# A nanobody against a bacterial metal-binding protein

The surface this nanobody covers is made of a helical face, a neighbouring loop, and a pocket lined by strands and another helix. It belongs to a metal-binding protein from the Terrabacteria group, shown here whole or as one domain. All structures are predicted, and the binding verdicts are computed from their interfaces rather than measured.

Target: MDKLYKLIDDKGNEYLSKDKGKYGGYNGKEKIYGRLDCKSANSWIEKGYYVDKRVFFASEYDAVMAGFRPCGYCMREKYLLWKSDPIKFKESIINQNKDMEM

Starting nanobody: QVKLQQSGGGLVQPGGSLRLSCAASESIDILGDWGWYRQAPGNQRELVATIDGLLRTNYADSVKGRFTISRDNAKNTVYLQMNNLEPGDTAVYYCNLRDDYGFPPPQDYWGQGTQVTVSS

This is the structural model for those sequences.
């Protein structure tokens, strides 16, 4: 039986997929997303944290629209923008997504 | 393991000034949040001042205009300049460093405490 991953779409709905997606997340009291190779997240996972809290995203757009903020360790520049102005950060991701669709 | 070493403090008359320092034992990410807390005998530890990685500050109402928090990222050190001290400022002061910019759980580090006494 193939491993299934719990993903979250841009509306915050959970779904199962054989595809891990492009971003990983923590879906707890705080909602944080980051790169799949994030050393901060992987270190805590190896220590046995994140039982039932680990989620994934097909895209950064999905993570941000679902209310996740970037990890300050692996996505430092985006974390700084989010910390200073979370509304502006979200707008930048929306605009970035529109540019890529063109 | 990060250790926070405090210095400064002591006995001062009302109206006097003191500067507290708190240095980390190793290089600290500039995204870390620093704070000063205090605890008088029989009371709960209370927030005095914080400064985040964007240099934004927050002060307890009781110390606004008299105390100034600052940080020197190159020295991994946070400071508390305390002016116009009052007897009500008498307490043990603790520095705090909080690393919560990555994935949970956040990391908290505390200094050993420094006595500040304002006597008439």
């Amino acid at each position: 039986m193939d491993k299934l991953y719990k993903l979250i779409d841009d509306k915050g709905n959970e779904y199962l997929s054989k595809d891990k997606g492009k971003y990983g997340g923590y879906n707890g009291k705080e909602k944080i997303y980051g790169r799949l190779d994030c050393k901060s997240a992987n270190s805590w996972i190896e220590k046995g944290y994140y039982v039932d809290k680990r989620v994934f995203f097909a895209s950064e757009y999905d993570a941000v629209m679902a209310g996740f903020r970037p990890c300050g360790y692996c996505m430092r520049e985006k974390y700084l923008l989010w910390k200073s102005d979370p509304i502006k950060f979200k707008e930048s991701i929306i605009n970035q997504n529109k540019d890529m669709e063109m | 393991q990060v250790k926070l070493q405090q210095s400064g403090g002591g006995l001062v008359q009302p109206g006097g000034s003191l500067r507290l320092s708190c240095a980390a034992s190793e290089s600290i990410d500039i995204l870390g949040d620093w704070g000063w807390y205090r605890q008088a005998p029989g009371n709960q530890r209370e927030l005095v001042a914080t400064i985040d990685g964007l240099l934004r500050t927050n002060y307890a109402d009781s110390v606004k205009g008299r105390f100034t928090i600052s940080r020197d990222n190159a020295k991994n050190t946070v400071y508390l300049q305390m002016n116009n001290l009052e007897p009500g400022d008498t307490a043990v002061y603790y520095c705090n460093l909080r690393d919560d910019y990555g994935f949970p759980p956040p990391q908290d580090y505390w200094g050993q405490g420094t006595q500040v006494t304002v006597s008439s």

Numbering runs sequentially along each chain, with no antibody scheme. The binder's CDR1 and CDR2 loops face the target's helix around Arg76, Leu80 and Lys83. Its CDR3 follows the target's Arg69 to Tyr73 loop and puts Phe103 in the pocket.

Each candidate mutates the running best, initially the starting nanobody. Its mutations carry forward only if it outperforms that design.

## The target's helix and adjoining loop

Problem: What does L54D do in CDR2?

Solution: It is predicted to impair binding severely. Binder Leu54 rests against the target's Lys83 and Ser84, whereas the aspartate version has no reliable pose. Although a negative charge might seem to suit lysine, nonpolar contact probably matters more here.

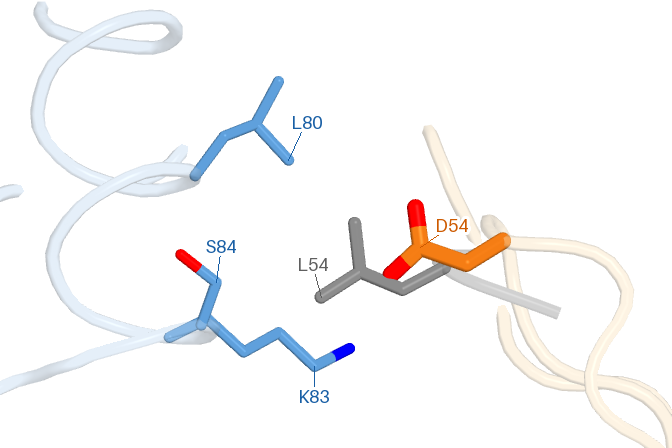
L54D beside target Leu80, Lys83 and Ser84, with the old side chain gray, the new one orange and target residues blue. Throughout, dashed lines are the polar contacts of just the one model drawn; some don't hold up in repeat predictions, and the text doesn't count them.

Problem: How does I30Y in CDR1 fare with Y101A in CDR3?

Solution: This candidate outperforms in silico and becomes the running best. Binder position 30 only grazes target Arg76, before and after. Binder Ala101 keeps its backbone hydrogen bonds to target Arg69 and Gly72 and still packs against Tyr73 and Tyr79, so the tyrosine ring seems dispensable. Binder Asp99 gains packing and a hydrogen bond with target Tyr73. Neither mutation can be credited alone.

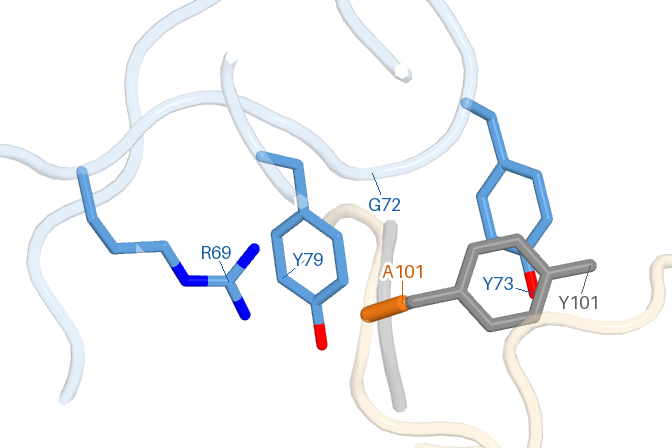
Y101A with target Arg69, Gly72, Tyr73 and Tyr79.

Problem: What follows from L31F, D100Y and F103Y?

Solution: The predicted effect is strongly negative. Binder Leu31 had fitted against target Gly72, Arg76, Tyr79 and Leu80, Asp100 had bonded through its backbone to target Arg69, and Phe103 had filled the pocket. Every replacement adds bulk, but without a dependable pose the cause is unclear.

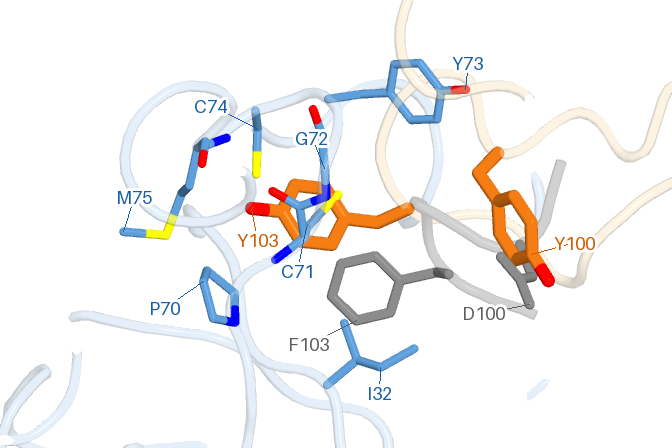
F103Y and D100Y overlaid on the earlier pose, with target Ile32 and Pro70 through Met75.

Problem: What happens with L31Y and D52W?

Solution: The pair is predicted to bind far worse. The binder's well-packed Leu31 and its Asp52, which brushed target Lys83, both become large aromatics. No convincing pose emerges, perhaps because the rings crowd the helix.

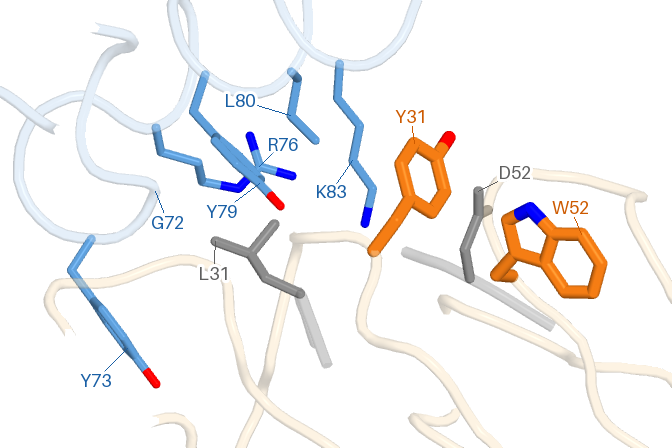
L31Y and D52W near target Gly72, Arg76, Tyr79, Leu80 and Lys83.

## The glycine in CDR3

Problem: How does G102S compare?

Solution: It underperforms in silico. Binder Gly102 lay lightly against target Ile32, Arg69 and Cys71 through Tyr73, while serine skims only Ser40 and Tyr73. Binder Asp99 loses its hydrogen bond to target Tyr73, and gains elsewhere, including a salt bridge from binder Arg98 to target Glu30, do not compensate. Glycine's small size or flexibility may help seat the loop.

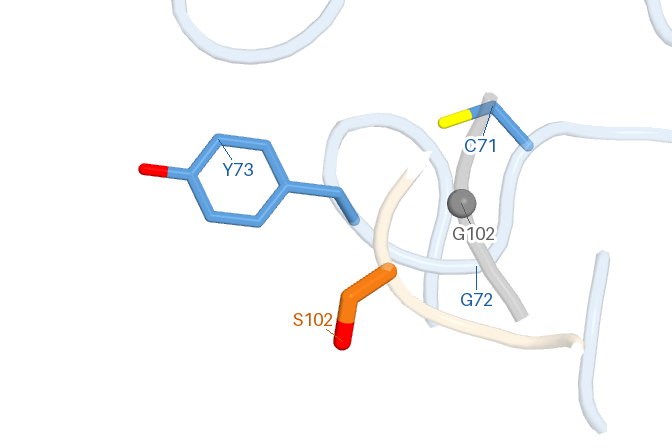
G102S beside target Cys71, Gly72 and Tyr73.

Problem: What about L31I with G102W?

Solution: Together they are predicted to weaken binding greatly, and the pose becomes uncertain. Tryptophan may not fit where binder Gly102 approached the target's loop, though isoleucine's branching could also disturb the helix contacts of binder Leu31.

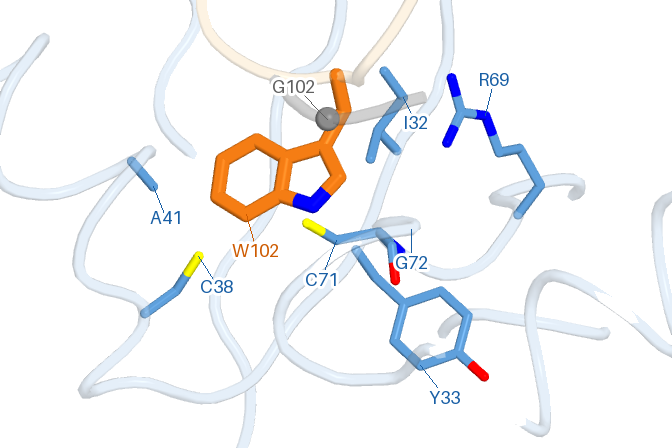
G102W overlaid on the earlier pose, with target Ile32, Cys38, Ala41, Arg69 and Cys71.

Problem: And L31F with G102A?

Solution: This candidate underperforms badly in silico, with no trustworthy pose. Alanine adds just a methyl group beside the target's loop, which would fit a need for glycine. However, the ring replacing binder Leu31 against the helix could equally be responsible.

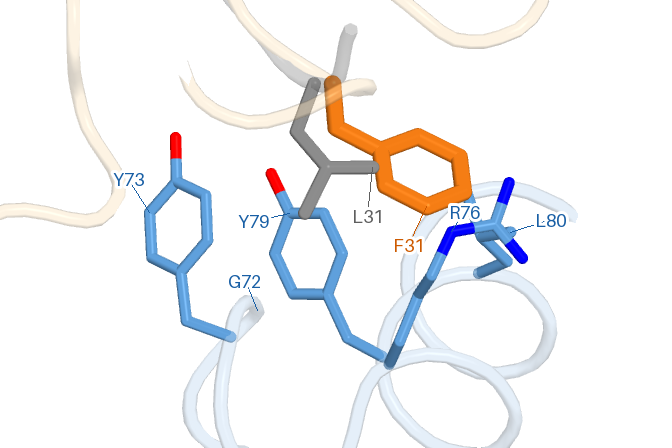
L31F overlaid on the earlier pose, with target Gly72, Tyr73, Arg76, Tyr79 and Leu80.

## CDR1 and CDR2 along the helix

Problem: What is the effect of D29L and L54S?

Solution: The candidate is predicted to bind much worse and cannot be placed with confidence. Binder Asp29 had leaned on target Tyr73, and Leu54 on target Lys83 and Ser84. Serine, like aspartate, removes nonpolar surface at position 54, a plausible but unisolated cause.

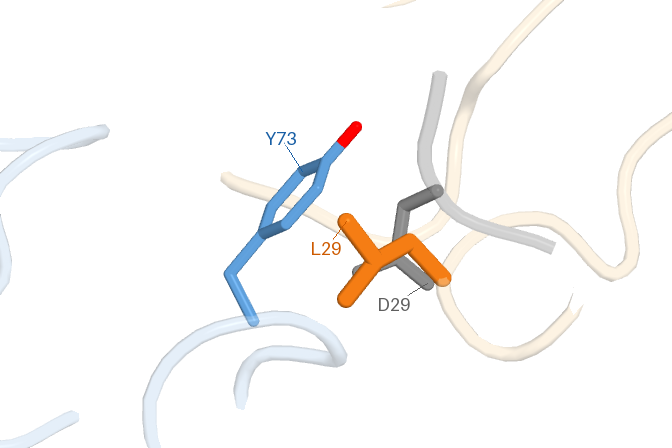
D29L beside target Tyr73.

Problem: What does G53V do in CDR2?

Solution: It is predicted to improve binding and joins the running best. Binder Gly53 hardly reached target Lys83, but valine packs against both Leu80 and Lys83. It probably fills a gap beside the leucine and the lysine's hydrocarbon stem. The backbone of binder Asp29 also gains a hydrogen bond to target Arg76.

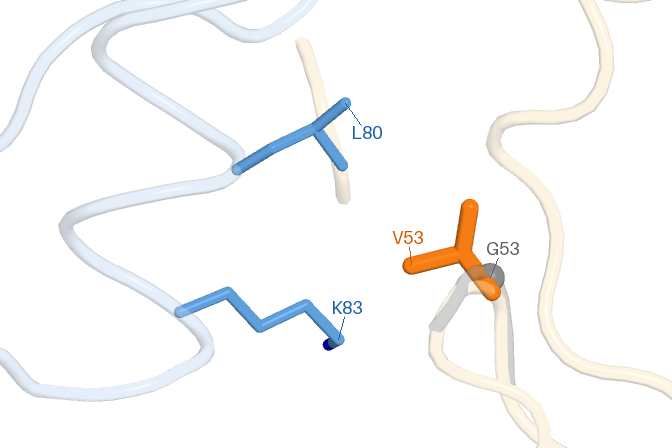
G53V with target Leu80 and Lys83.

Problem: How do Y30R, V53M and L54F fare together?

Solution: Their predicted effect is sharply negative. Binder Arg30 brings positive charge close to target Arg76, and Met53 loses valine's contact with target Leu80. Binder Phe54 reaches that leucine while keeping target Lys83 and Ser84. Repulsion or altered packing may outweigh the new hydrogen bonds from binder Arg56 to the helix backbone.

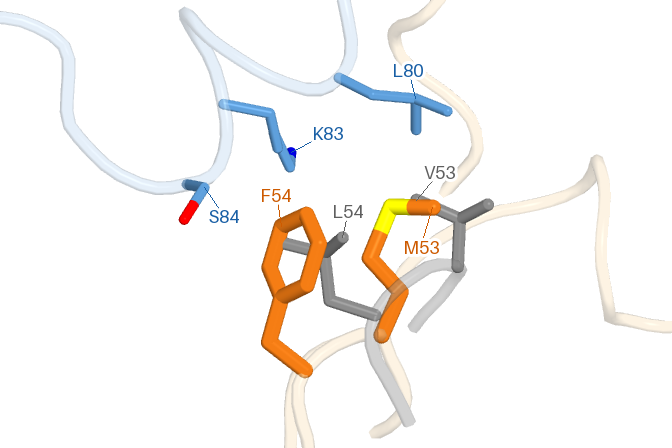
L54F and V53M against target Leu80, Lys83 and Ser84.

## The pocket and its flanking contacts

Problem: What comes of D29G, V53I and F103Y?

Solution: The trio is predicted to strengthen binding and becomes the running best. Binder Gly29 gives up the bond to target Arg76 and most contact with Tyr73, against which binder Tyr30 now packs. Binder Ile53 keeps valine's partners.

In the pocket, binder Tyr103 still packs against target Gly25, Tyr26, Ile32, Cys38, Ala41 and Cys71. It loses some other packing and its backbone bonds to target Ser40 and Trp44, but gains a hydrogen bond to the backbone of target Gly34. That bond may anchor the ring, although the credit is shared. F103Y therefore need not explain the earlier result with L31F and D100Y.

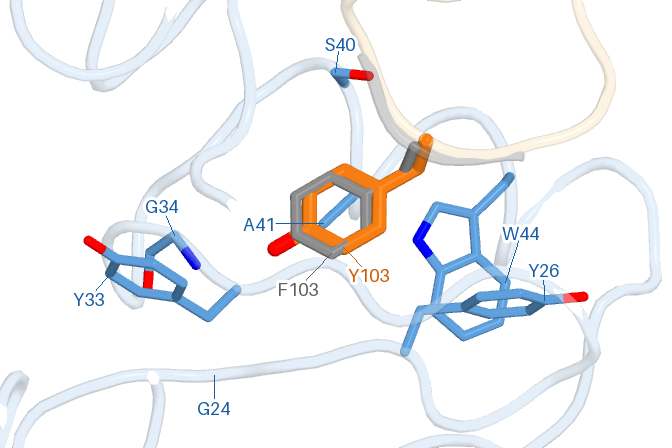
F103Y among target Tyr26, Tyr33, Gly34, Ser40, Ala41 and Trp44.

Problem: What do L54V and D99S change?

Solution: They are predicted to impair binding heavily. The shorter binder Val54 makes no lasting contact, where leucine reached target Lys83 and Ser84. Binder Ser99 lacks aspartate's hydrogen bond and packing with target Tyr73. Both losses could contribute.

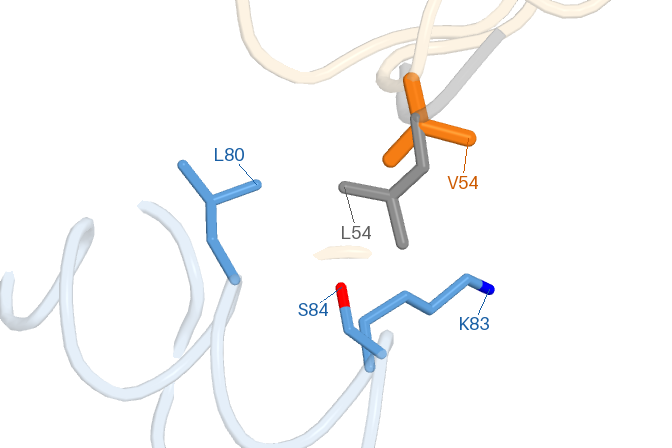
L54V near target Leu80, Lys83 and Ser84.

Problem: How does the combination Y30F, I53F and A101Y perform?

Solution: It underperforms by a wide margin in silico, yielding no reliable pose. Binder Tyr30 and Ala101 both touched target Tyr73, so losing a hydroxyl and restoring a ring may upset that patch. Phenylalanine may also fit target Leu80 and Lys83 less well than binder Ile53 did.

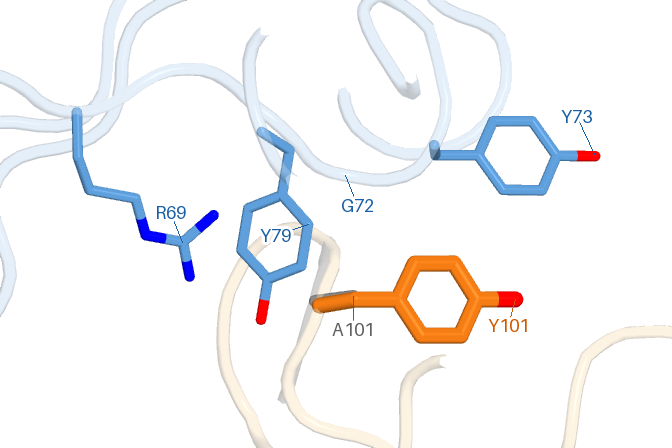
A101Y with target Arg69, Gly72, Tyr73 and Tyr79.

Problem: What results from D33P with Y103F?

Solution: The pair is predicted to bind worse. Binder Pro33 loses aspartate's faint contact with target Lys83. Binder Phe103 recovers its earlier pocket contacts but cannot hydrogen-bond to target Gly34. This fits a useful role for the hydroxyl, though proline could also distort CDR1.

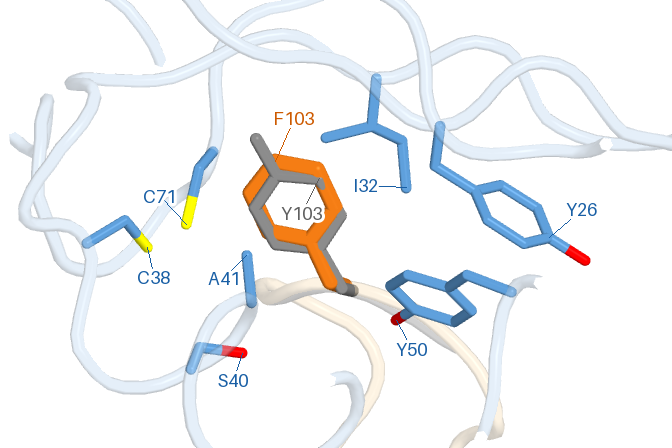
Y103F among target Tyr26, Ile32, Cys38, Ala41, Tyr50 and Cys71.

Problem: What happens with L31N, D33I and I53F?

Solution: A large negative effect is predicted. Binder Asn31 trades packing against target Gly72, Tyr73 and Arg76 for a hydrogen bond to Arg76, and Ile33 makes no stable contact. Binder Phe53 retains target Leu80 and Lys83, but its neighbours Asp52 and Leu54 lose that lysine. The helix seems to prefer close packing to the new polar bond.

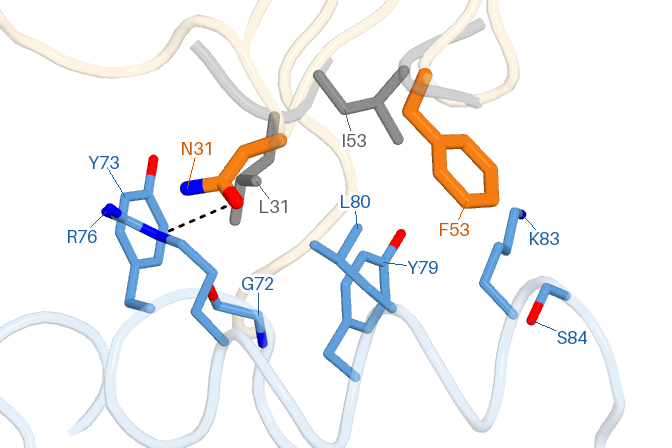
L31N and I53F near target Gly72, Tyr73, Arg76, Leu80 and Lys83.

Problem: What is the effect of Y30L, I53L and P104R?

Solution: They are predicted to weaken binding substantially. Binder Leu30 leaves target Tyr73, while Leu53 keeps isoleucine's partners. Binder Arg104 lies against target Trp44, abandoning proline's contacts with Tyr26 and Ile32. Binder Tyr103 loses target Tyr26 too, suggesting that the rigid proline helped position it. A new salt bridge from binder Asp33 to target Lys83 does not offset these changes.

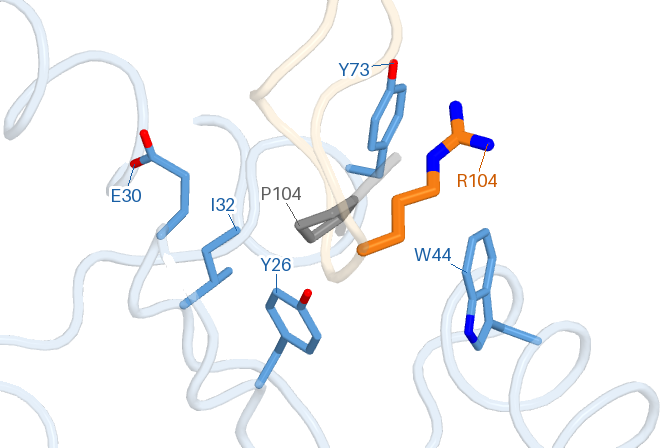
P104R with target Tyr26, Glu30, Ile32, Trp44 and Tyr73.

## The whole interface

The overall best carries D29G, I30Y, G53I (by way of valine), Y101A and F103Y. It is predicted to bind far better than the start, with a confidently modelled interface.

Final nanobody: QVKLQQSGGGLVQPGGSLRLSCAASESIGYLGDWGWYRQAPGNQRELVATIDILLRTNYADSVKGRFTISRDNAKNTVYLQMNNLEPGDTAVYYCNLRDDAGYPPPQDYWGQGTQVTVSS

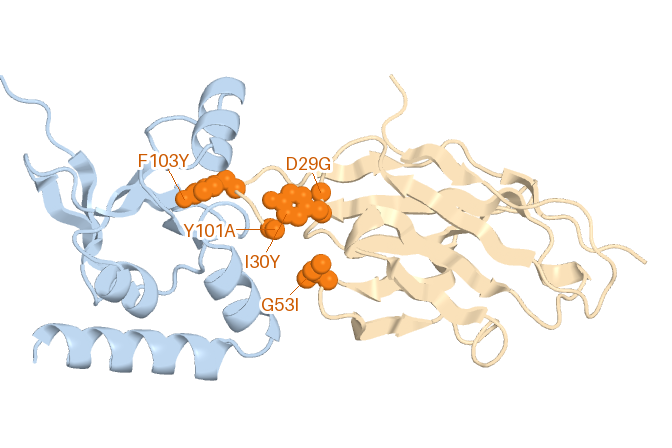
The final complex, with the target pale blue, the binder pale orange and side chains that differ from the start as orange spheres.

Along the target's helix, the predictions favor medium-sized nonpolar side chains: binder Leu31 against Arg76, Val53 or Ile53 against Leu80 and Lys83, and Leu54 against Lys83 and Ser84. At the target's loop, they favor binder Tyr30 and Asp99 against Tyr73, a small Ala101 bonding through its backbone, and Gly102. In the pocket, they favor an aromatic at binder position 103, probably tyrosine for its bond to target Gly34, followed by Pro104.

They argue against aspartate at binder position 54 and serine at 102, each tested alone. With less certainty, because the mutations came in groups, they also disfavor other replacements at those positions, replacing binder Leu31 or Pro104, bulky rings at 52 and 53, and positive charge beside target Arg76.